# Side-chain preferences of a nanobody modelled against an ester cyclase

The starting design is a 123-residue nanobody directed at an ester cyclase from Alphaproteobacteria.

Starting design: QVQLQESGGGLVQPGGSLRLSCAASGFALSDDYMYWVRQAPEKGLEWVSTIRPGNGIAYYKDSVKGRFTVSRDNAKNTLYLQMNSLKPEDAAQYYCAKLGDGGGNGGYESLSRGQGTQVTVSS

Target: MQSTNEERNQTTIRRLIEEVINQGRLDLCDQYLAADRIDHETYGLPEGMSNGHDGFKRVLGVFIEAFPDLHLSIKFMISDGERLAVYLKTSGTHLGPFMGAPATGKRFEASGVDIFAFNAEGLVSQHWGAFDTLGVMLQLGLFPGPTAVAA

Folding the sequences together gives this model.
Amino acid sequence: MQSTNEERNQTTIRRLIEEVINQGRLDLCDQYLAADRIDHETYGLPEGMSNGHDGFKRVLGVFIEAFPDLHLSIKFMISDGERLAVYLKTSGTHLGPFMGAPATGKRFEASGVDIFAFNAEGLVSQHWGAFDTLGVMLQLGLFPGPTAVAA
Amino acid sequence: QVQLQESGGGLVQPGGSLRLSCAASGFALSDDYMYWVRQAPEKGLEWVSTIRPGNGIAYYKDSVKGRFTVSRDNAKNTLYLQMNSLKPEDAAQYYCAKLGDGGGNGGYESLSRGQGTQVTVSS
């Protein structure tokens, strides 16, 4: 029973990442995400703007506009039986505006952790995230590093 | 060896249409993200559109949404950009591209592209 629910939850996250995020099938969001999903990662948005299906699509849309080849690669998952933590690599090419900066054409690859909780139907009900935003900004040349070099 | 060859550019009046072609060899177009980028005189490269591997879902720069459509013909291994309602600001050298084998952090130089095709829009 516990391992069956854990396997279902892992499968849900693999499909969410591959089908919705990596393949752009936003029409599949309701198969994996609860309509009342709470996103605790705000991305600098006003409170509540990342919640639900609309919030998920809003956040993903911002990243795809900047990085239209956005790709998430799962490295491993860890479960405590109720929550699933996913260590992943995210990559993309900076081809659109990002955080007010015009496109640089540079690529990034950055690590992140996403943590999920699930409701009784097996849909994602909560999300926490931590992403290496500083690393992305440095790779894109949008932020001077600790040893910044004069031009 | 990856090769990309753009064609179909030319001179059109504002509001006119062109269809650009990109013949690819050395890889299957459906296996990679494919990009259209453009460069106007004395400007840097500008992204126009991206088409996903496999399912062909596409994304566009806001200023071309609704006017441009990217597509591909997998049997001919050819990428297309249909450009409608052309404007003077669309005048540029157009390139199709994919990520190079190196995958480096060298800006737009990480993209393998062809020689390009010129689009000119008379005012």
């Amino acid at each position: 029973m516990q391992s069956t629910n854990e396997e279902r939850n892992q499968t849900t996250i693999r499909r969410l990442i591959e089908e919705v995020i990596n393949q752009g099938r936003l029409d599949l969001c309701d198969q994996y995400l609860a309509a009342d999903r709470i996103d605790h990662e705000t991305y600098g948005l006003p409170e509540g703007m990342s919640n639900g299906h609309d919030g998920f699509k809003r956040v993903l849309g911002v990243f795809i506009e900047a990085f239209p080849d956005l790709h998430l690669s799962i490295k491993f998952m860890i479960s405590d039986g109720e929550r699933l933590a996913v260590y992943l690599k995210t990559s993309g090419t900076h081809l659109g505006p990002f955080m007010g900066a015009p496109a640089t054409g540079k690529r990034f690859e950055a690590s992140g952790v996403d943590i999920f909780a699930f409701n009784a139907e097996g849909l994602v009900s909560q999300h926490w995230g931590a992403f290496d935003t500083l690393g992305v900004m440095l790779q894109l040349g949008l932020f001077p590093g600790p040893t910044a070099v004069a031009a | 060896q990856v090769q990309l060859q753009e064609s179909g550019g030319g001179l059109v009046q504002p509001g006119g249409s062109l269809r650009l072609s990109c013949a690819a060899s050395g890889f299957a177009l459906s296996d990679d993200y494919m990009y259209w980028v453009r460069q106007a005189p004395e400007k840097g490269l500008e992204w126009v559109s991206t088409i996903r591997p496999g399912n062909g879902i596409a994304y566009y720069k806001d200023s071309v949404k609704g006017r441009f459509t990217v597509s591909r013909d997998n049997a001919k291994n050819t990428l297309y950009l249909q450009m409608n309602s052309l404007k003077p600001e669309d005048a540029a050298q157009y390139y199709c591209a994919k990520l190079g084998d190196g995958g480096g952090n060298g800006g737009y130089e990480s993209l393998s592209r062809g020689q390009g095709t010129q689009v000119t829009v008379s005012s």

Numbering is sequential along each chain and follows no antibody scheme. The binder's Tyr33, Tyr35, Trp47, Thr50 and Tyr59 gather around a target loop bearing Pro68 and Asp69. From CDR2, Arg52, Asn55 and Ile57 meet the target between Asn22 and Arg25, where a helix ends. From CDR3, Leu99 rests on target Arg107, and Tyr108 on target Leu95 and Gly105. All structures and binding effects are computed rather than measured, and may be mistaken.

## Round 1: Tyr35 to Arg

In CDR1, Tyr35 hydrogen-bonds to target Asp69 and lies against both Asp69 and Leu95. The Arg variant is predicted to be a worse binder than the starting design, which remains the running best. It cannot be placed reliably on the target. Although Arg could pair with an aspartate, it probably substitutes poorly for a ring that also covers a leucine.

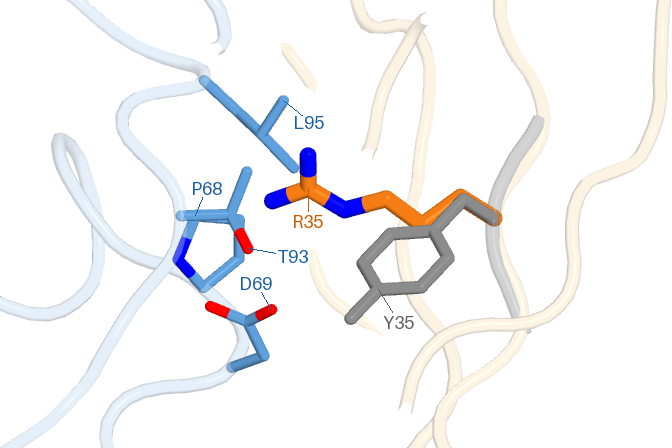
Tyr35 to Arg, overlaid on the earlier pose, with the old side chain gray, the new one orange, and target Pro68, Asp69, Thr93 and Leu95 blue. Throughout, dashed lines are the polar contacts of just the one model drawn; the discussion ignores those that don't recur across predictions.

## Round 2: Tyr108 to Leu

Tyr108 of CDR3 contacts target Leu95 and Gly105. With Leu here, predicted binding is far better, and the variant becomes the running best. Leu108 keeps both contacts and adds a backbone-to-backbone hydrogen bond with Gly105. Elsewhere, binder Tyr33 gains a bond to the target backbone at Leu70, while Arg52 loses its bond at Gln23. The smaller hydrophobic side chain may let the two main chains approach more closely.

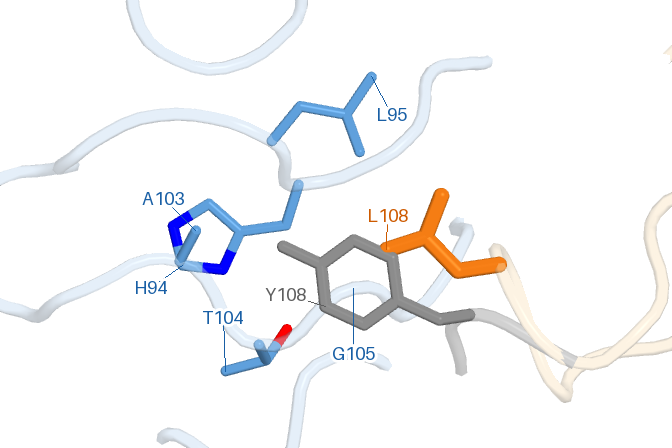
Tyr108 to Leu, beside target Leu95 and Gly105.

## Round 3: Gly106 to Tyr

Gly106 of CDR3 has no lasting contact with the target. If the binder takes on Tyr here, its engagement is expected to be severely impaired. Tyr106 finds no steady partner either, so contacts do not explain the result. The loop may need the flexibility of glycine.

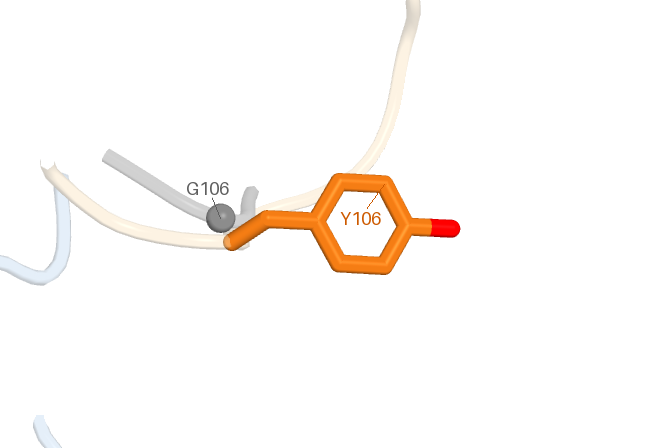
Gly106 to Tyr, with no target residue near enough to draw.

## Round 4: Leu108 to Asp

Leu108 sits against target Leu95 and Gly105, bonding to the latter through its backbone. The Asp variant looks, in the model, like a far worse binder than the running best. No dependable pose emerges, plausibly because burying a carboxylate against Leu95 costs it water without supplying a partner.

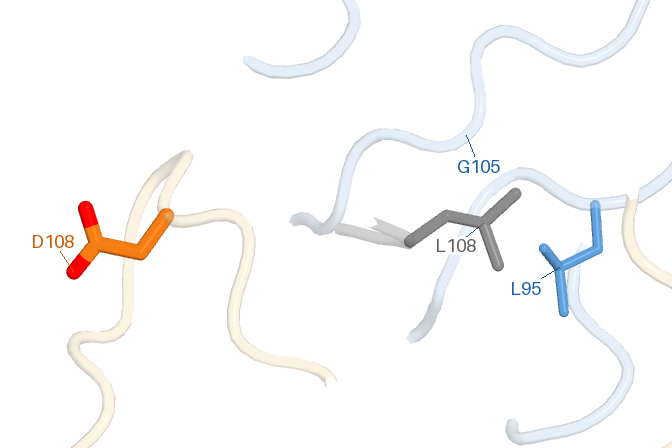
Leu108 to Asp, overlaid on the earlier pose near target Leu95 and Gly105.

## Round 5: Tyr59 to Asp

Tyr59 of CDR2 covers target Ile64 and Pro68. Against the running best, the Asp mutation gives far worse computed binding. Asp59 reaches only Pro68, while binder Asn55 gains contact with target Gln23. A negative charge beside this nonpolar patch is the likely liability.

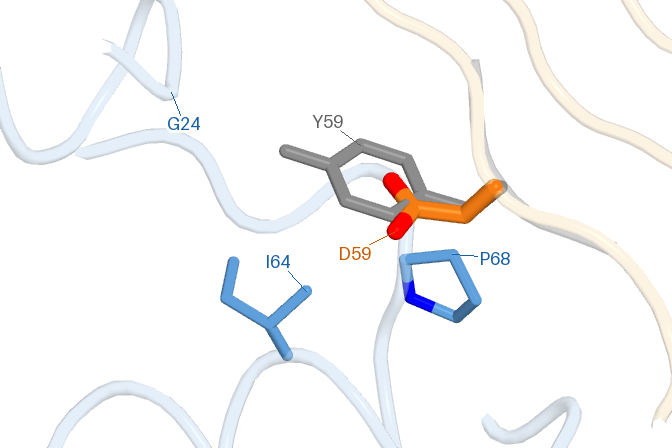
Tyr59 to Asp, with target Gly24, Ile64 and Pro68.

## Round 6: Asn105 to Ser

Asn105 of CDR3 only grazes target Arg107. If the binder adopts Ser, its engagement is predicted to be roughly preserved, and the mutation is not carried forward. Ser105 makes no persistent contact, suggesting that the original touch contributes little.

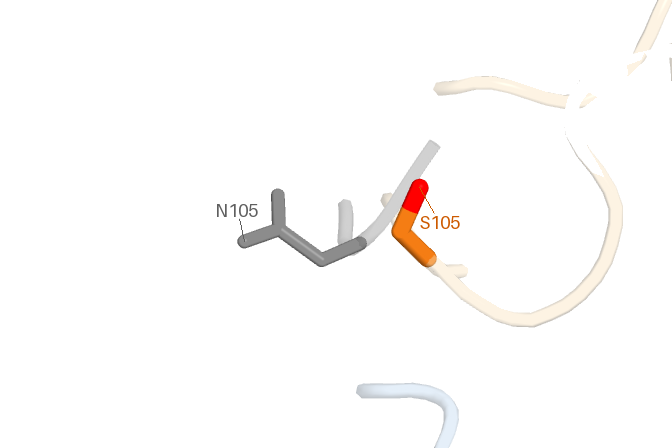
Asn105 to Ser, with no target residue within drawing range.

## Round 7: Leu108 to Phe

Leu108 combines contact with target Leu95 and Gly105 with a main-chain bond to Gly105. The Phe variant is modelled as a worse binder than the running best. The ring additionally reaches target Ala103 and Thr104, and binder Asn55 and Asn105 gain hydrogen bonds. However, the Gly105 bond disappears, as does that from binder Tyr33 to target Leu70. Both are also absent with Tyr108, so an aromatic ring may seat the binder less well despite touching more.

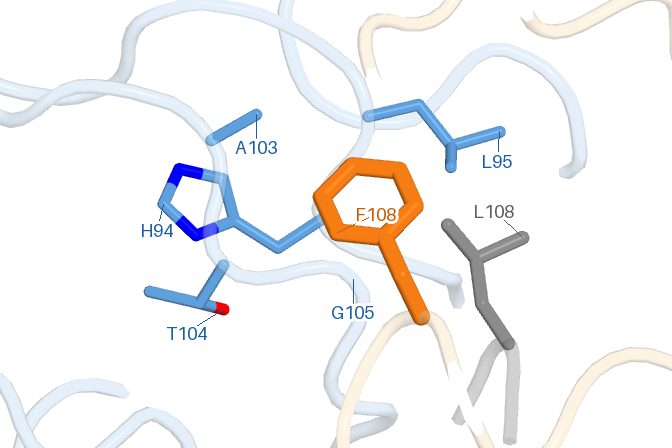
Leu108 to Phe, among target Leu95, Ala103, Thr104 and Gly105.

## Round 8: Tyr35 to Lys

Tyr35 spans target Asp69 and Leu95, hydrogen-bonding to the aspartate. With Lys, predicted binding falls far below that of the running best. The variant's placement is uncertain, as with Arg. A positive charge apparently cannot replace the combination of a flat ring and a hydroxyl.

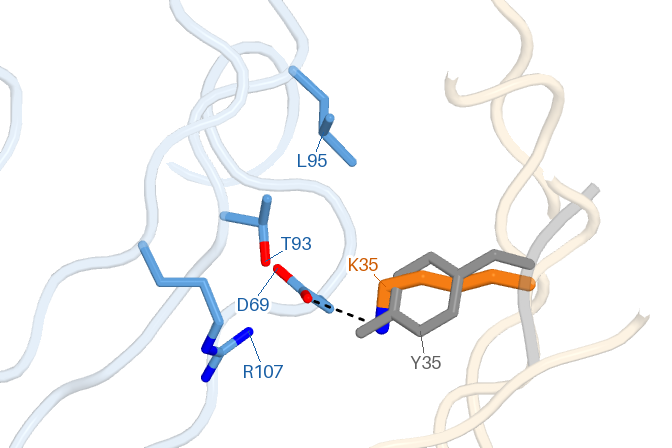
Tyr35 to Lys, with target Asp69, Thr93, Leu95 and Arg107.

## Round 9: Tyr33 to Trp

Tyr33 of CDR1 leans on target Asp69 and hydrogen-bonds to the backbone of Leu70. If the binder takes on Trp, its engagement is expected to be greatly impaired. The model settles on no trustworthy arrangement. The indole lacks the hydroxyl and may be too broad to fit against this loop.

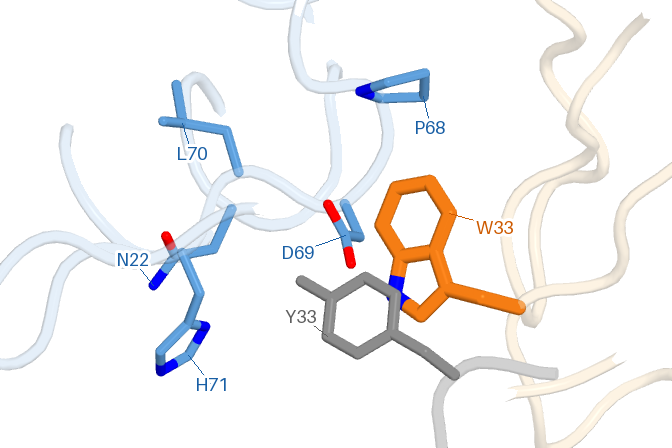
Tyr33 to Trp, near target Asp69, Leu70 and His71.

## Round 10: Arg52 to Gln

Arg52 of CDR2 hydrogen-bonds to the backbone of target Asn22 and lies along Gln23 and Gly24. The Gln variant looks like a far worse binder in the prediction, with no well-defined pose. Shorter and neutral, Gln probably cannot match the way Arg donates hydrogen bonds to exposed carbonyls at a helix end.

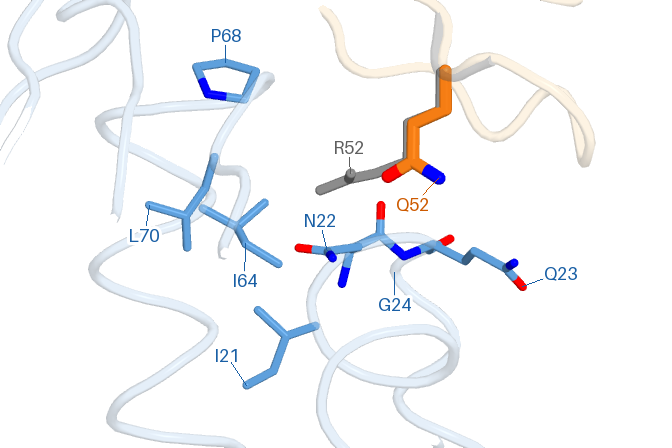
Arg52 to Gln, overlaid on the earlier pose near target Asn22, Gln23 and Gly24.

## Round 11: Tyr59 to Val

Tyr59 rests on target Ile64 and Pro68. With Val, computed binding is about equal to that of the running best, which stays unchanged. Val59 touches only Pro68. Binder Tyr33 and Thr50 gain contacts with target His71 and Asp69, respectively, while binder Asn55 loses its bond to Gln23 and Leu108 its packing against Gly105. Since Val also gives up Ile64, the penalty for Asp more likely reflects charge than size.

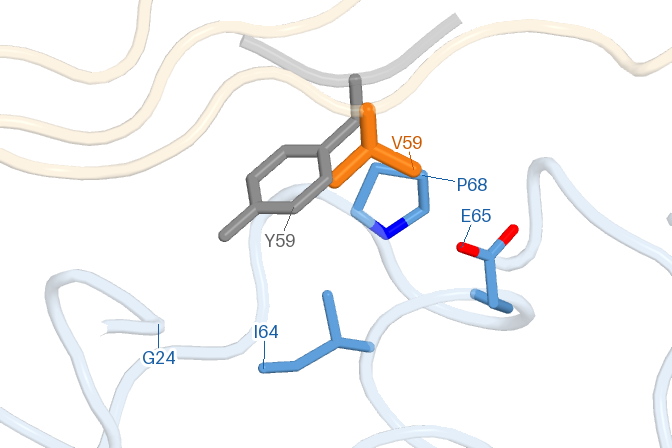
Tyr59 to Val, beside target Ile64 and Pro68.

## Round 12: Leu108 to Lys

Leu108 occupies the surface formed by target Leu95 and Gly105. If Lys replaces it, engagement is predicted to be sharply impaired. No reliable complex is obtained. Together with the Asp result, this suggests that the patch disfavors charge of either sign.

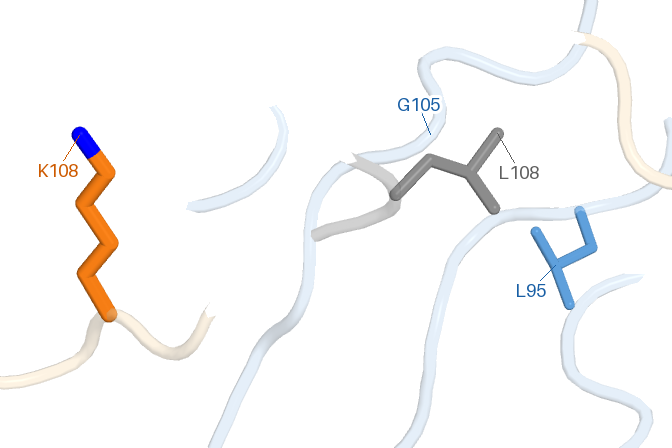
Leu108 to Lys, overlaid on the earlier pose near target Leu95 and Gly105.

## Round 13: Tyr33 to Asn

Tyr33 contacts target Asp69 and bonds to the Leu70 backbone. The Asn variant is predicted to be a better binder and becomes the running best. Asn33 stays against Asp69 and hydrogen-bonds to its backbone. Binder Thr50 now touches Asp69 too, and Arg52 gains bonds to the target backbone at Pro68 and Leu70. The binder gives up Asn55's bond to Gln23 and Leu108's packing against Gly105. A compact polar residue may leave Arg52 room to reach the loop, consistent with the result for bulky Trp.

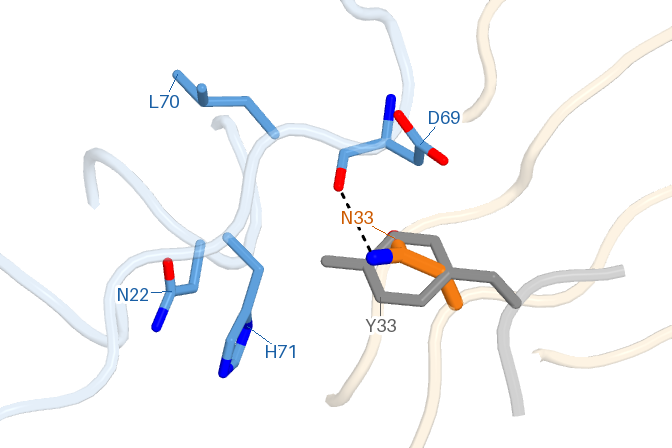
Tyr33 to Asn, with target Asn22, Asp69, Leu70 and His71.

## Round 14: Arg52 to Trp

Arg52 now hydrogen-bonds to the target backbone at Ile21, Asn22, Pro68 and Leu70, bridging helix and loop. Relative to the running best, Trp gives far worse modelled binding. The variant has no convincing position on the target. Like Gln, it presumably cannot reproduce the reach and multiple donors of Arg.

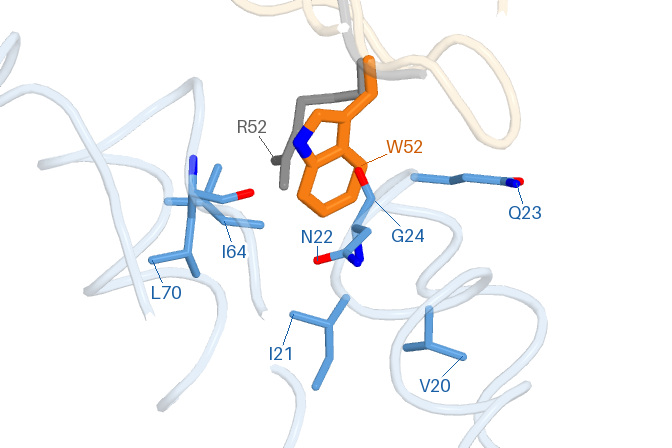
Arg52 to Trp, overlaid on the earlier pose near target Ile21, Asn22, Gln23 and Leu70.

## Round 15: Gly104 to Asp

Gly104 of CDR3 brushes target Arg107. If the binder takes on Asp, its engagement is expected to stay about the same, so Gly is retained. Asp104 remains at the fringe of Arg107, and binder Arg52 loses its packing against target Asn22. The opposite charges apparently form no useful salt bridge.

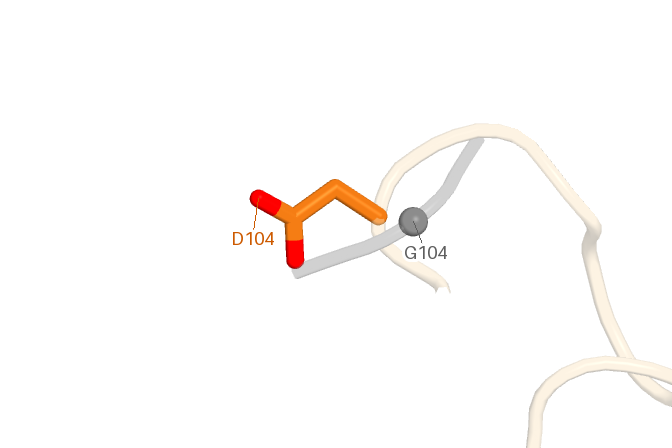
Gly104 to Asp, with no target residue close enough to show.

## Round 16: Asn55 to Ser

Asn55 of CDR2 makes only glancing contact with target Gln23 and Arg25. The Ser variant looks like a better binder in the model and becomes the running best. Ser55 settles against both residues and hydrogen-bonds to the Gln23 backbone. Binder Ile57 gains contact with target Gly24 but loses a main-chain bond to Gln23, and Arg52 loses packing against target Asn22. The shorter side chain probably lets this turn fit more snugly.

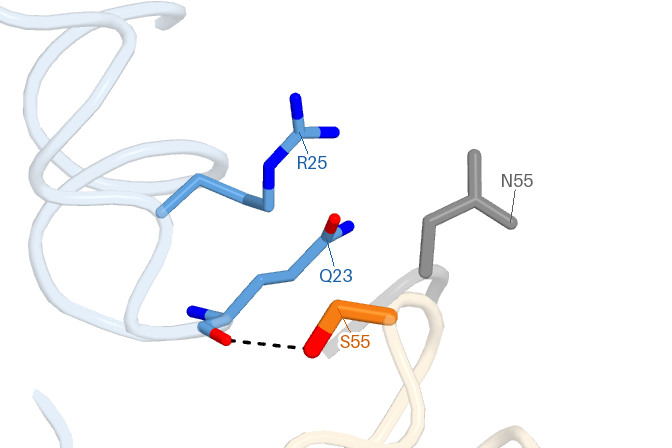
Asn55 to Ser, beside target Gln23 and Arg25.

## Round 17: Ile57 to Glu

Ile57 of CDR2 lies across target Gly24 and Arg25. With Glu, predicted binding is worse than that of the running best. Glu57 scarcely reaches Gly24 and forms no salt bridge with Arg25. Binder Ser55 gains a main-chain bond to target Gln23, but both Ser55 and Arg52 lose packing. Nonpolar contact seems more useful here than a complementary charge.

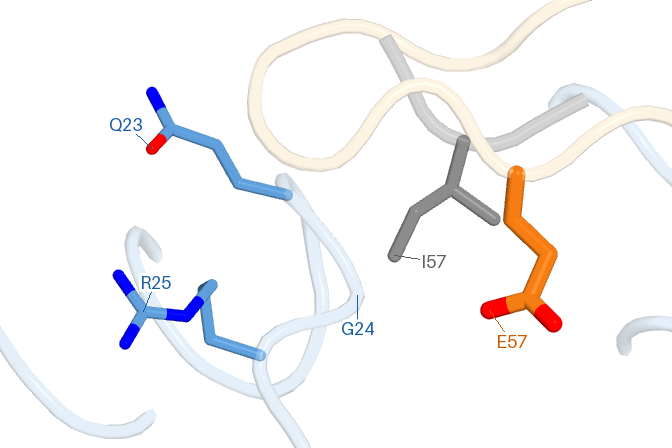
Ile57 to Glu, with target Gln23, Gly24 and Arg25.

## What the target favors

The best design overall comes from round 16 and carries Tyr108 to Leu, Tyr33 to Asn and Asn55 to Ser. It is predicted to bind far better than the start, and its interface is modelled with confidence.

Final design: QVQLQESGGGLVQPGGSLRLSCAASGFALSDDNMYWVRQAPEKGLEWVSTIRPGSGIAYYKDSVKGRFTVSRDNAKNTLYLQMNSLKPEDAAQYYCAKLGDGGGNGGLESLSRGQGTQVTVSS

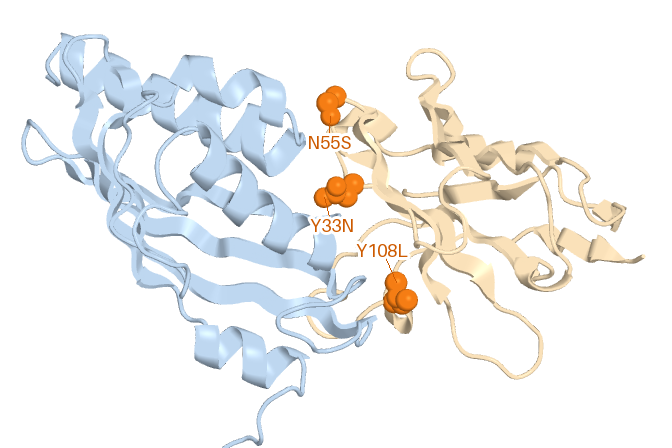
The final complex, with the target pale blue, the binder pale orange, and side chains that differ from the start as orange spheres.

The predictions favor a polar core that hydrogen-bonds largely to the target's backbone. On the binder, this means Arg at 52 to bridge the helix end and the Pro68 to Leu70 loop, compact Asn at 33, and small Ser at 55. Tyr is preferred at 35, where it bonds to the side chain of target Asp69.

Around this core, they favor uncharged packing: Leu over an aromatic ring at 108, Ile at 57, and either Tyr or Val at 59. Binder Trp47, Thr50 and Leu99 also contact the target but are untested, while positions 104 and 105 tolerate the mutations tried. The predictions argue against charge of either sign at 108, acids at 57 or 59, bases at 35, Trp at 33, Gln or Trp at 52, and Tyr in place of Gly106, even though that glycine has no steady contact with the target.